# Antibody substitutions against a Hyphomicrobiales signal recognition particle, step by step

The target is the signal recognition particle from Hyphomicrobiales, possibly only one domain of it, and the binder is an antibody variable fragment.

Target sequence: MNKLVMIGMTFLLLGANAQAQDFEMMQLAQNLGDVLASEEPCGLTYDQDAIAAFIADKVPADDMGFNSDLSTMTMGASYMFANMSGSQKTAHCAQTERVAKSYGFIQ

Starting heavy and light chains: VH: EVQLVESGGGVVQPGGSLRLSCAASGFPFEFFMMSWIRQAPGKGLEWVSGISFGRGIGYYRDSVKGRFTISRDNSRKTLYLQMNSLRAEDTAVYYCARQMQGLLFPELETYWGQGTTVTVSS VL: DIVMTQTPLSLPVTPGEPASISCRSNQDLTAEFFGVYLEWYLQKPGQSPRLLIYKVSYRASGVPDRFSGSGAGTDFTLRISRVEAEDVGVYYCMQRKKAPPTFGQGTKVDIK

Here is the predicted structure of the unmutated complex.
């Protein structure tokens, strides 16, 4: 009785944590990809060590898919940026600069 | 010009199977997370399953895990939901939805199809 | 799962008057770097849902400025400053901070 209950609780906790973590990492890859893709076209220059430190701090070491997800999202964001109007690009770059400063990628 | 068109709904007996499809157009499909969301008659909205961008990892609400399988074909811009071991509580309109791509691109907002109806009659 | 609770569930309104809908979660929805993944949707009679508000307070494309969102942490509000007849439908809040994404029960807004 007690051993079965403990095993059952362990499975539930592990399963829930794994799914929640995958979802959070996917959303991080989306948003970070947007910021990274916007560096060059917005005329920004990011601190490469700051980017590496951010990823090391936020992405678990056992998330083997994150770099592939980030590469896909960076590519998608570059594609979408290219399809913006000039006014949309201006507004997007202003927001990107604010976010990049918040993360310490620029001063 | 974003379009999401669901198909494959129908009437099945409990324990039966259906495969839903969602044909996407008007956006670069492979860069978006896609989801299935359902609404039982007279009830609220319930997220069922989602698939990440690219080749995609599927995730599911607990009540459909092991019975439903989400997949995507990026070359055909099509999202799928294979539904097995259907139950009466799976009766709903099923919507295909494109998730907002990041929070920095507001023009790429969440978009929903018109839905396809699944009825599991006992 | 994160539980989203809306109040009221039914909201009769008079055109021209303000309306508010409350949404509460049983967990803090604050994300460290990308804001709060809380959204509001409207499903008009016979239609698919559409996005109204994302990231708590940002209006989606084509949404009139009489709609506004506010809140933080676990408590969020959708406000309509002057209700119009076209605003009839069911309003849902939704979180997508953690899987599975979850909706509130819906608030049915009707003209009195």
């Amino acid at each position: 009785m007690n051993k079965l209950v403990m095993i059952g609780m362990t499975f539930l906790l592990l399963g829930a944590n794994a799914q929640a973590q995958d979802f959070e990492m996917m959303q991080l890859a989306q948003n970070l990809g947007d910021v990274l893709a916007s560096e060059e076209p917005c005329g920004l220059t990011y601190d490469q060590d700051a980017i590496a430190a951010f990823i090391a701090d936020k992405v678990p070491a056992d998330d083997m898919g994150f770099n592939s997800d980030l590469s896909t999202m960076t590519m998608g964001a570059s594609y979408m940026f290219a399809n913006m109007s000039g006014s949309q690009k201006t507004a997007h770059c202003a927001q990107t600069e604010r976010v990049a400063k918040s993360y310490g990628f620029i001063q | 010009e974003v379009q999401l068109v669901e198909s494959g709904g129908g009437v099945v007996q409990p324990g039966g199977s259906l495969r839903l499809s969602c044909a996407a157009s008007g956006f670069p499909f492979e860069f978006f997370m896609m989801s299935w969301i359902r609404q039982a008659p007279g009830k609220g909205l319930e997220w069922v399953s989602g698939i990440s961008f690219g080749r995609g990892i599927g995730y599911y609400r607990d009540s459909v895990k092991g019975r439903f399988t989400i997949s995507r074909d990026n070359s055909r811009k099509t999202l799928y939901l294979q539904m097995n071991s259907l139950r009466a509580e799976d009766t709903a309109v099923y919507y295909c939805a494109r998730q907002m791509q990041g929070l920095l691109f507001p023009e790429l907002e969440t978009y929903w199809g018109q839905g396809t109806t699944v009825t599991v009659s006992s | 799962d994160i539980v989203m609770t809306q109040t009221p569930l039914s909201l009769p309104v008079t055109p021209g008057e303000p309306a508010s809908i409350s949404c509460r979660s049983n967990q803090d929805l604050t994300a460290e770097f990308f804001g709060v993944y809380l959204e509001w949707y409207l499903q008009k009679p016979g239609q698919s849902p559409r996005l109204l508000i994302y990231k708590v307070s940002y209006r989606a494309s084509g949404v009139p400025d009489r709609f506004s969102g506010s809140g933080a942490g676990t408590d969020f509000t959708l406000r309509i400053s002057r209700v119009e007849a076209e605003d009839v439908g069911v309003y849902y809040c939704m979180q997508r901070k953690k899987a599975p994404p979850t909706f509130g029960q819906g608030t049915k807004v009707d003209i009195k």

Every structure and every change in binding described here was computed by a model; nothing was measured at the bench. Residue numbers simply count along each chain as shown, not by an antibody numbering scheme.

## Heavy-chain CDR-H3 and CDR-H1

Step 1 made one substitution in the starting design, L to Y at heavy-chain position 108, in CDR-H3. It was predicted to boost binding, so Y108 was carried forward in the current lead. L108 had packed against the target's M80, and Y108 did the same. Nearby, heavy-chain Q101 gained packing on target Q30, while the backbone hydrogen bond from heavy-chain L103 to target N31 disappeared. A larger, aromatic side chain may simply suit M80 better, though the contacts alone don't fully account for the gain.

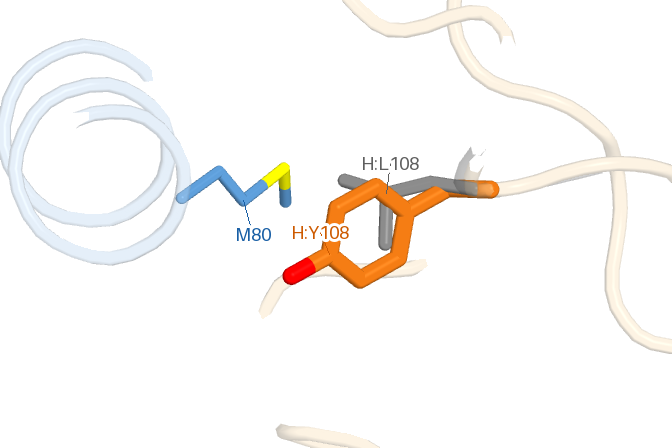
Close-up of heavy-chain L108Y beside target M80, with the old side chain in gray, the new one in orange and the target in blue. These views use one predicted model apiece and draw its polar contacts as dashes; some don't hold up in repeat predictions, and the text doesn't count them.

Step 2 paired F to Y at heavy-chain position 31, in CDR-H1, with V to A at light-chain position 56, in CDR-L2. Together they were predicted to diminish binding, and the current lead stayed as it was. F31 had packed on target T72, M73, M75 and G76; Y31 kept all of these but M73. Position 56 had no steady contact with the target before or after. The added hydroxyl may have sat less comfortably among the methionines, but the pair was never separated.

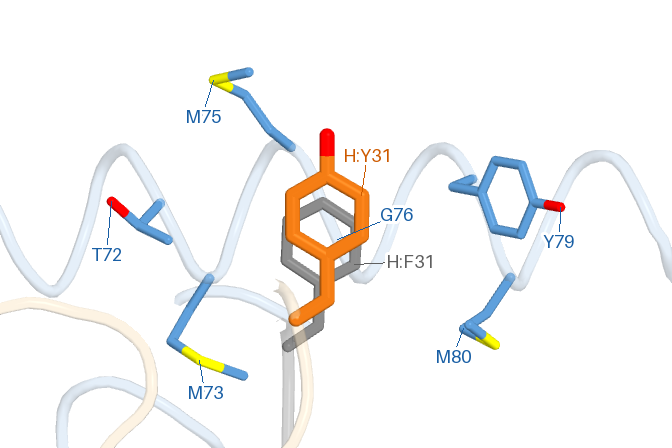
Close-up of heavy-chain F31Y with target T72, M73, M75, G76, Y79 and M80.

## Light-chain CDR-L3 and CDR-L1

Step 3 took R to M at light-chain position 96, in CDR-L3. The calculation called it neutral, and the current lead was kept. R96 had held target Q27 twice, through its backbone and through its side chain. M96 kept the backbone hydrogen bond, lost the side-chain one, and packed on target F23 instead. A likely reading is that the new nonpolar contact offset the lost polar one.

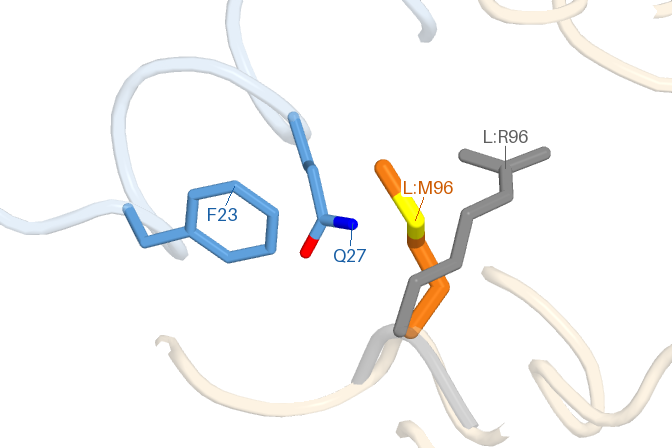
Close-up of light-chain R96M with target F23 and Q27, the old binder laid onto the new pose.

Step 4 combined two light-chain substitutions, F to L at position 33 in CDR-L1 and A to V at position 99 in CDR-L3. The pair was predicted to be neutral and was not carried forward. L33 still packed on target F54, K58 and Y103, and its backbone gained a hydrogen bond to Y103. V99 reached Q19 and A20 as well as F23, where A99 had touched only F23, but light-chain P101 let go of F23. Both new side chains were still nonpolar, which probably explains why so little changed.

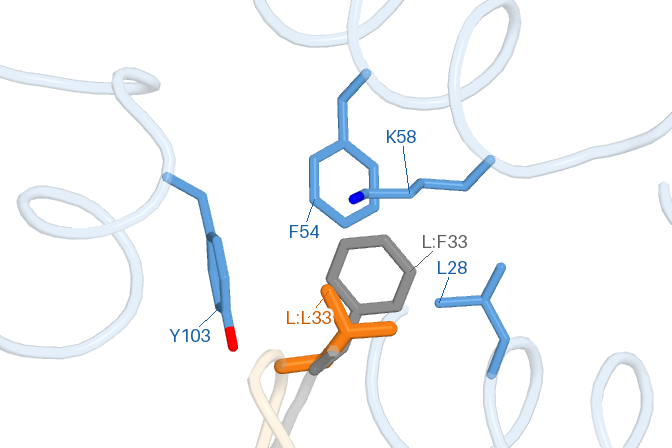
Close-up of light-chain F33L with target L28, F54, K58 and Y103.

## The three heavy-chain loops

Step 5 brought three substitutions: F to L at heavy-chain position 31, Y to R at heavy-chain position 59 in CDR-H2, and K to L at light-chain position 97 in CDR-L3. The set was strongly disfavored by the calculation, and the current lead stood. L31 kept only G76 of the four target residues F31 had packed on. Y59 had packed on Q19, D22 and F23, with a side-chain hydrogen bond to the D22 backbone; R59 kept just the F23 packing. Position 97 made only marginal contact either way. Losing two aromatic rings at once probably cost a good deal of packing, though the shares can't be divided.

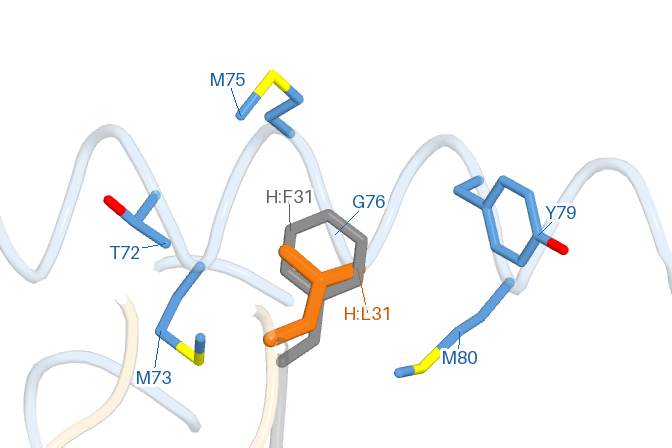
Close-up of heavy-chain F31L with target T72, M73, M75, G76, Y79 and M80.

Step 6 made three heavy-chain substitutions: F to L at position 31, Y to A at position 59, and F to V at position 105 in CDR-H3. This was predicted to be severely harmful, and none was kept. F105 had been one of the best-buried side chains, packed on target D34, A77, M80, F81, M84 and H92. With all three changed, the model could no longer place these residues reliably, so there are no new contacts to interpret. Each substitution removed an aromatic ring, which is the plausible common cause.

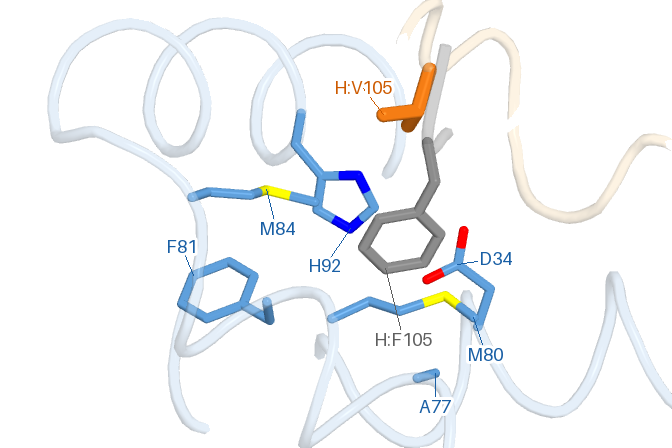
Close-up of heavy-chain F105V with target D34, A77, M80, F81, M84 and H92.

Step 7 changed two neighbors in CDR-H2, F to N at heavy-chain position 53 and R to S at heavy-chain position 55. The result was expected to hurt binding, and the current lead remained. F53 had packed on target M26, D69, T72 and M73, while N53 kept only T72 and M73. S55 picked up hydrogen bonds to D69 and packing on G65, where R55 had held nothing steady. New polar contacts evidently don't guarantee a gain here; the lost nonpolar surface at position 53 may have mattered more.

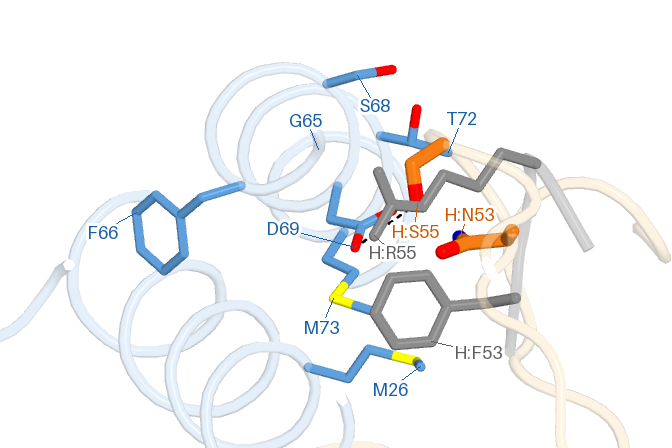
Close-up of heavy-chain F53N and R55S with target M26, G65, F66, S68, D69, T72 and M73.

## Both chains along the target's helices

Step 8 joined P to S at heavy-chain position 28, in CDR-H1, with F to K at light-chain position 33. The pair was predicted to be deleterious and was dropped. S28 still packed on target Y79, as P28 had. F33 had packed on F54, K58 and Y103, whereas K33 kept Y103, lost the other two, and bonded to the S102 backbone. Placing a positive charge in a spot that had held a ring beside the target's own K58 is a reasonable suspect.

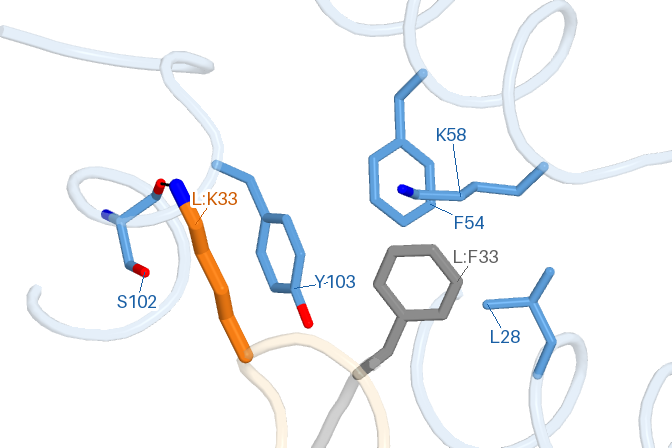
Close-up of light-chain F33K with target L28, F54, K58, S102 and Y103.

Step 9 returned to heavy-chain position 53 with a single substitution, F to Y. Binding was predicted to diminish, so F53 stayed in the current lead. Y53 still packed on target M26, D69 and M73, added Q30, and gained a side-chain hydrogen bond to the M26 backbone, but it lost T72. Elsewhere, heavy-chain Q101 lost its contacts with Q30 and M80, and heavy-chain L104 lost D34. The extra hydroxyl may have disturbed its neighbors more than its own new bond repaid.

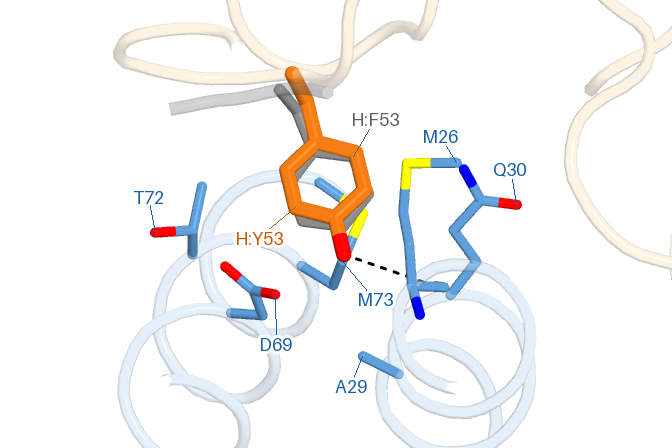
Close-up of heavy-chain F53Y with target M26, A29, Q30, D69, T72 and M73.

Step 10 made P to M at heavy-chain position 28, K to N at light-chain position 97 and A to I at light-chain position 99. As a group they were predicted to be neutral, and the current lead did not change. M28 packed on target Y79 just as P28 had. I99 extended from F23 to Q19 and A20, and the backbone at N97 bonded to Q27. Against that, light-chain R96 lost both its hydrogen bonds to Q27. Gains and losses may have canceled out.

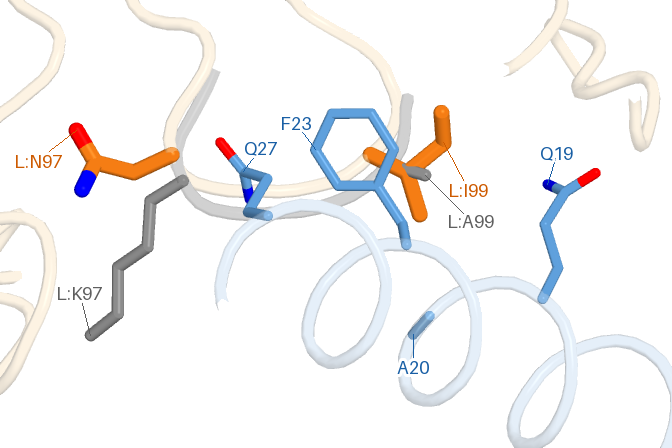
Close-up of light-chain K97N and A99I with target Q19, A20, F23 and Q27.

Step 11 put two substitutions into CDR-H3, F to W at heavy-chain position 105 and Y to E at heavy-chain position 108. They were disfavored by the calculation, and F105 and Y108 were retained. W105 bonded to target H92 and still packed on it and on D34, but lost A77, M80, F81 and M84. E108 gave up the M80 contact and left its negative charge close to D34, which is also negative. That repulsion probably contributed, although the two changes weren't tested apart.

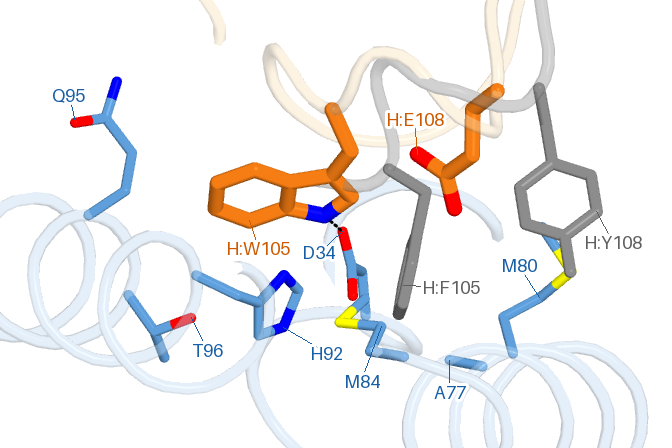
Close-up of heavy-chain F105W and Y108E with target D34, A77, M80, M84, H92, Q95 and T96.

Step 12 altered the light chain twice, F to G at position 34 in CDR-L1 and K to R at position 97. This was expected to hurt, and the current lead was left alone. F34 had packed on target L28, N31 and Y103; G34 touched nothing steadily. R97 did form a salt bridge with E24, yet the overall prediction still fell. The simplest inference is that glycine, with no side chain, left a gap that the new charge pair did not make up for.

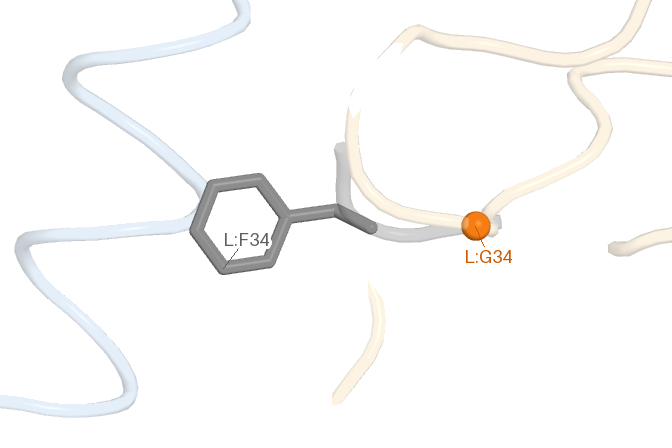
Close-up of light-chain F34G, the old binder laid onto the new pose, with no target residue close enough to be drawn.

## CDR-H3 with its neighboring loops

Step 13 combined S to L at heavy-chain position 52, in CDR-H2, with F to Y at heavy-chain position 105. The pair was predicted to be highly deleterious, and neither was adopted. L52 packed on target M26, as S52 had. Y105 kept D34, A77, M84 and H92 but lost M80 and F81. A hydroxyl in a largely nonpolar pocket may be unwelcome, but these modest contact changes don't explain so large a drop.

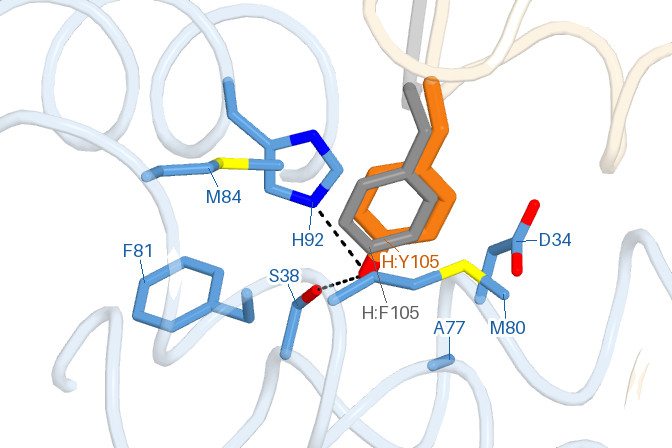
Close-up of heavy-chain F105Y with target D34, S38, A77, M80, F81, M84 and H92.

Step 14 made F to R at heavy-chain position 31, F to N at light-chain position 33 and F to V at light-chain position 34. Together they were predicted to diminish binding severely, and the current lead held. R31 kept only G76 on the target. N33 swapped F54, K58 and Y103 for packing and a hydrogen bond at S102, while V34 kept N31 alone. Three aromatic rings were gone at once, a likely source of the loss.

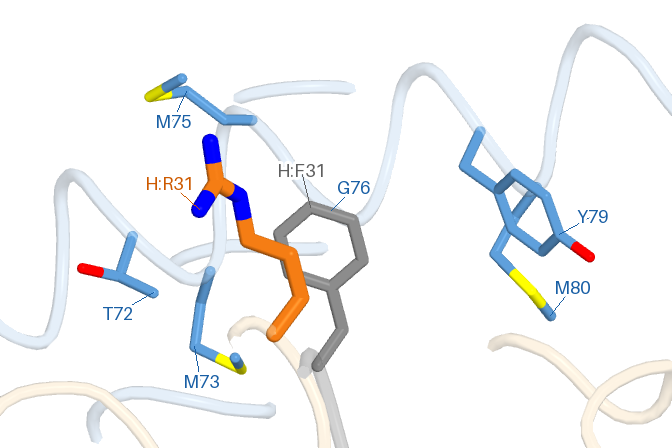
Close-up of heavy-chain F31R with target T72, M73, M75, G76, Y79 and M80.

Step 15 made three heavy-chain substitutions: F to Y at position 31, F to P at position 53 and M to Y at position 100, in CDR-H3. The set was predicted to be beneficial, and all three joined Y108 in the current lead. Y31 kept M75 and G76, and P53 kept T72 and M73, so both touched less of the target than before. M100 had only grazed Q30; Y100 packed on Q30, D34 and M80 and hydrogen-bonded to D34. The binder also shifted on the target, bringing heavy-chain F27 and F32 onto Y79. Y100's new contacts are the most visible gain, but the trio wasn't split, so the credit is shared.

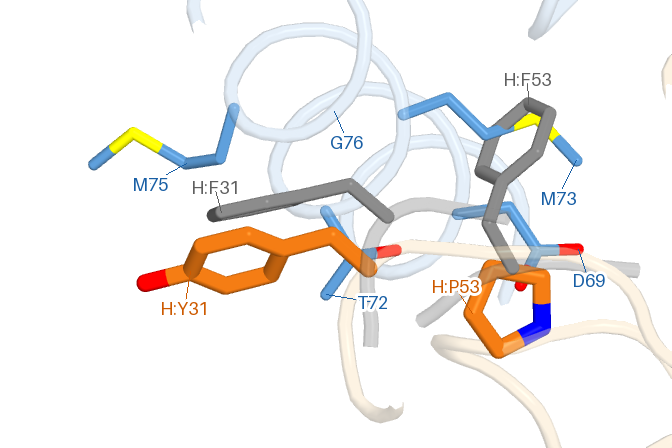
Close-up of heavy-chain F31Y and F53P with target D69, T72, M73, M75 and G76, the old binder laid onto the new pose.

Step 16 paired M to F at heavy-chain position 33, in CDR-H1, with E to N at heavy-chain position 107, in CDR-H3. Both were favored by the calculation as a pair and were carried forward. M33 had packed on target M26; F33 covered F23 too. E107 had made no steady contact, whereas N107 packed on M84 and its side chain bonded to the M80 backbone. Heavy-chain R55, itself unchanged, gained a salt bridge with D22. More nonpolar packing and a neutral polar group in place of an idle charge may both have helped.

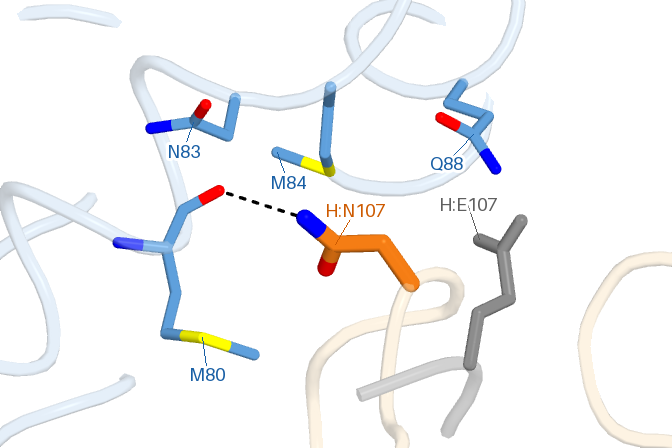
Close-up of heavy-chain E107N with target M80, N83, M84 and Q88.

Step 17 combined Y to R at heavy-chain position 100 with Y to F at light-chain position 37, in CDR-L1. The combination was predicted to be harmful, so Y100 and Y37 stayed. R100 formed a salt bridge with target D34 and kept M80, but lost Q30. Y37 had packed on Q27 and hydrogen-bonded to N31; F37, without the hydroxyl, held neither. The new charge pair apparently didn't make up for those losses.

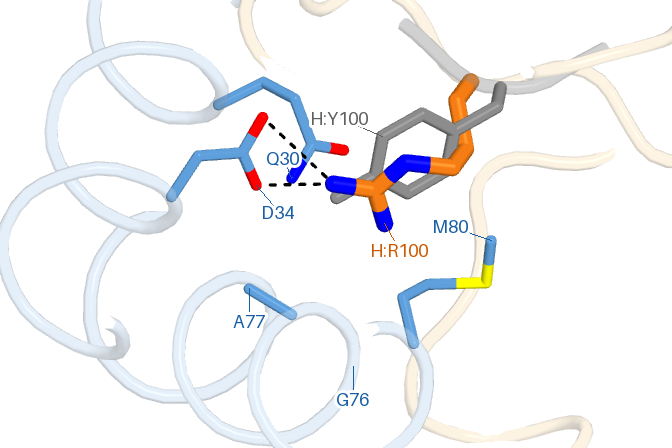
Close-up of heavy-chain Y100R with target Q30, D34, G76, A77 and M80.

The overall best was therefore the lead from step 16, predicted to bind far better than the start. It carries Y31, F33, P53, Y100, N107 and Y108 in the heavy chain, with the light chain unchanged.

Final heavy and light chains: VH: EVQLVESGGGVVQPGGSLRLSCAASGFPFEYFFMSWIRQAPGKGLEWVSGISPGRGIGYYRDSVKGRFTISRDNSRKTLYLQMNSLRAEDTAVYYCARQYQGLLFPNYETYWGQGTTVTVSS VL: DIVMTQTPLSLPVTPGEPASISCRSNQDLTAEFFGVYLEWYLQKPGQSPRLLIYKVSYRASGVPDRFSGSGAGTDFTLRISRVEAEDVGVYYCMQRKKAPPTFGQGTKVDIK

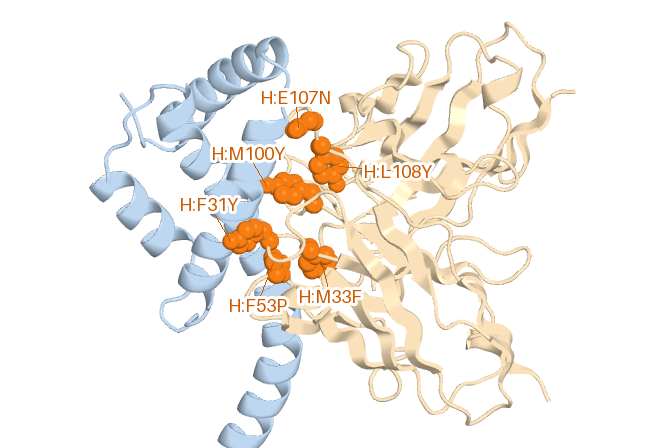
The whole final complex, with the target in pale blue, the binder in pale orange and the side chains that differ from the start as orange spheres.

## What this target wants from a binder

The predictions favor a mostly nonpolar, aromatic surface laid along the target's helices, with a few well-placed polar groups. Heavy-chain position 105 is the center of it: F fills the pocket around M80, F81, M84 and H92, and every set containing V, W or Y there was predicted to be worse. Position 108 has the clearest lesson, because Y beat L on its own; E near D34 looks like one to avoid.

At position 100, Y reaching Q30 and D34 is favored, with the caution that it was only tested in company. The same doubt covers F33 and N107. Position 31 seems to want an aromatic ring, since sets with L or R fared very badly, while Y appeared in both a weaker set and a stronger one. At position 53, Y alone was disfavored and N did poorly in a pair, whereas P came in with a favorable set. Y59 is best kept, as both sets that replaced it fell sharply.

On the light chain, positions 33 and 34 favor nonpolar bulk: L was tolerated at 33, while sets with K or N there, or G or V at 34, were predicted to be worse. Y37 is worth keeping for Q27 and N31. Positions 96 and 99 look more forgiving, with M at 96 and V or I at 99 making little difference. Above all, a new salt bridge or hydrogen bond shouldn't be bought with lost packing: several substitutions gained one and were still predicted to bind less well.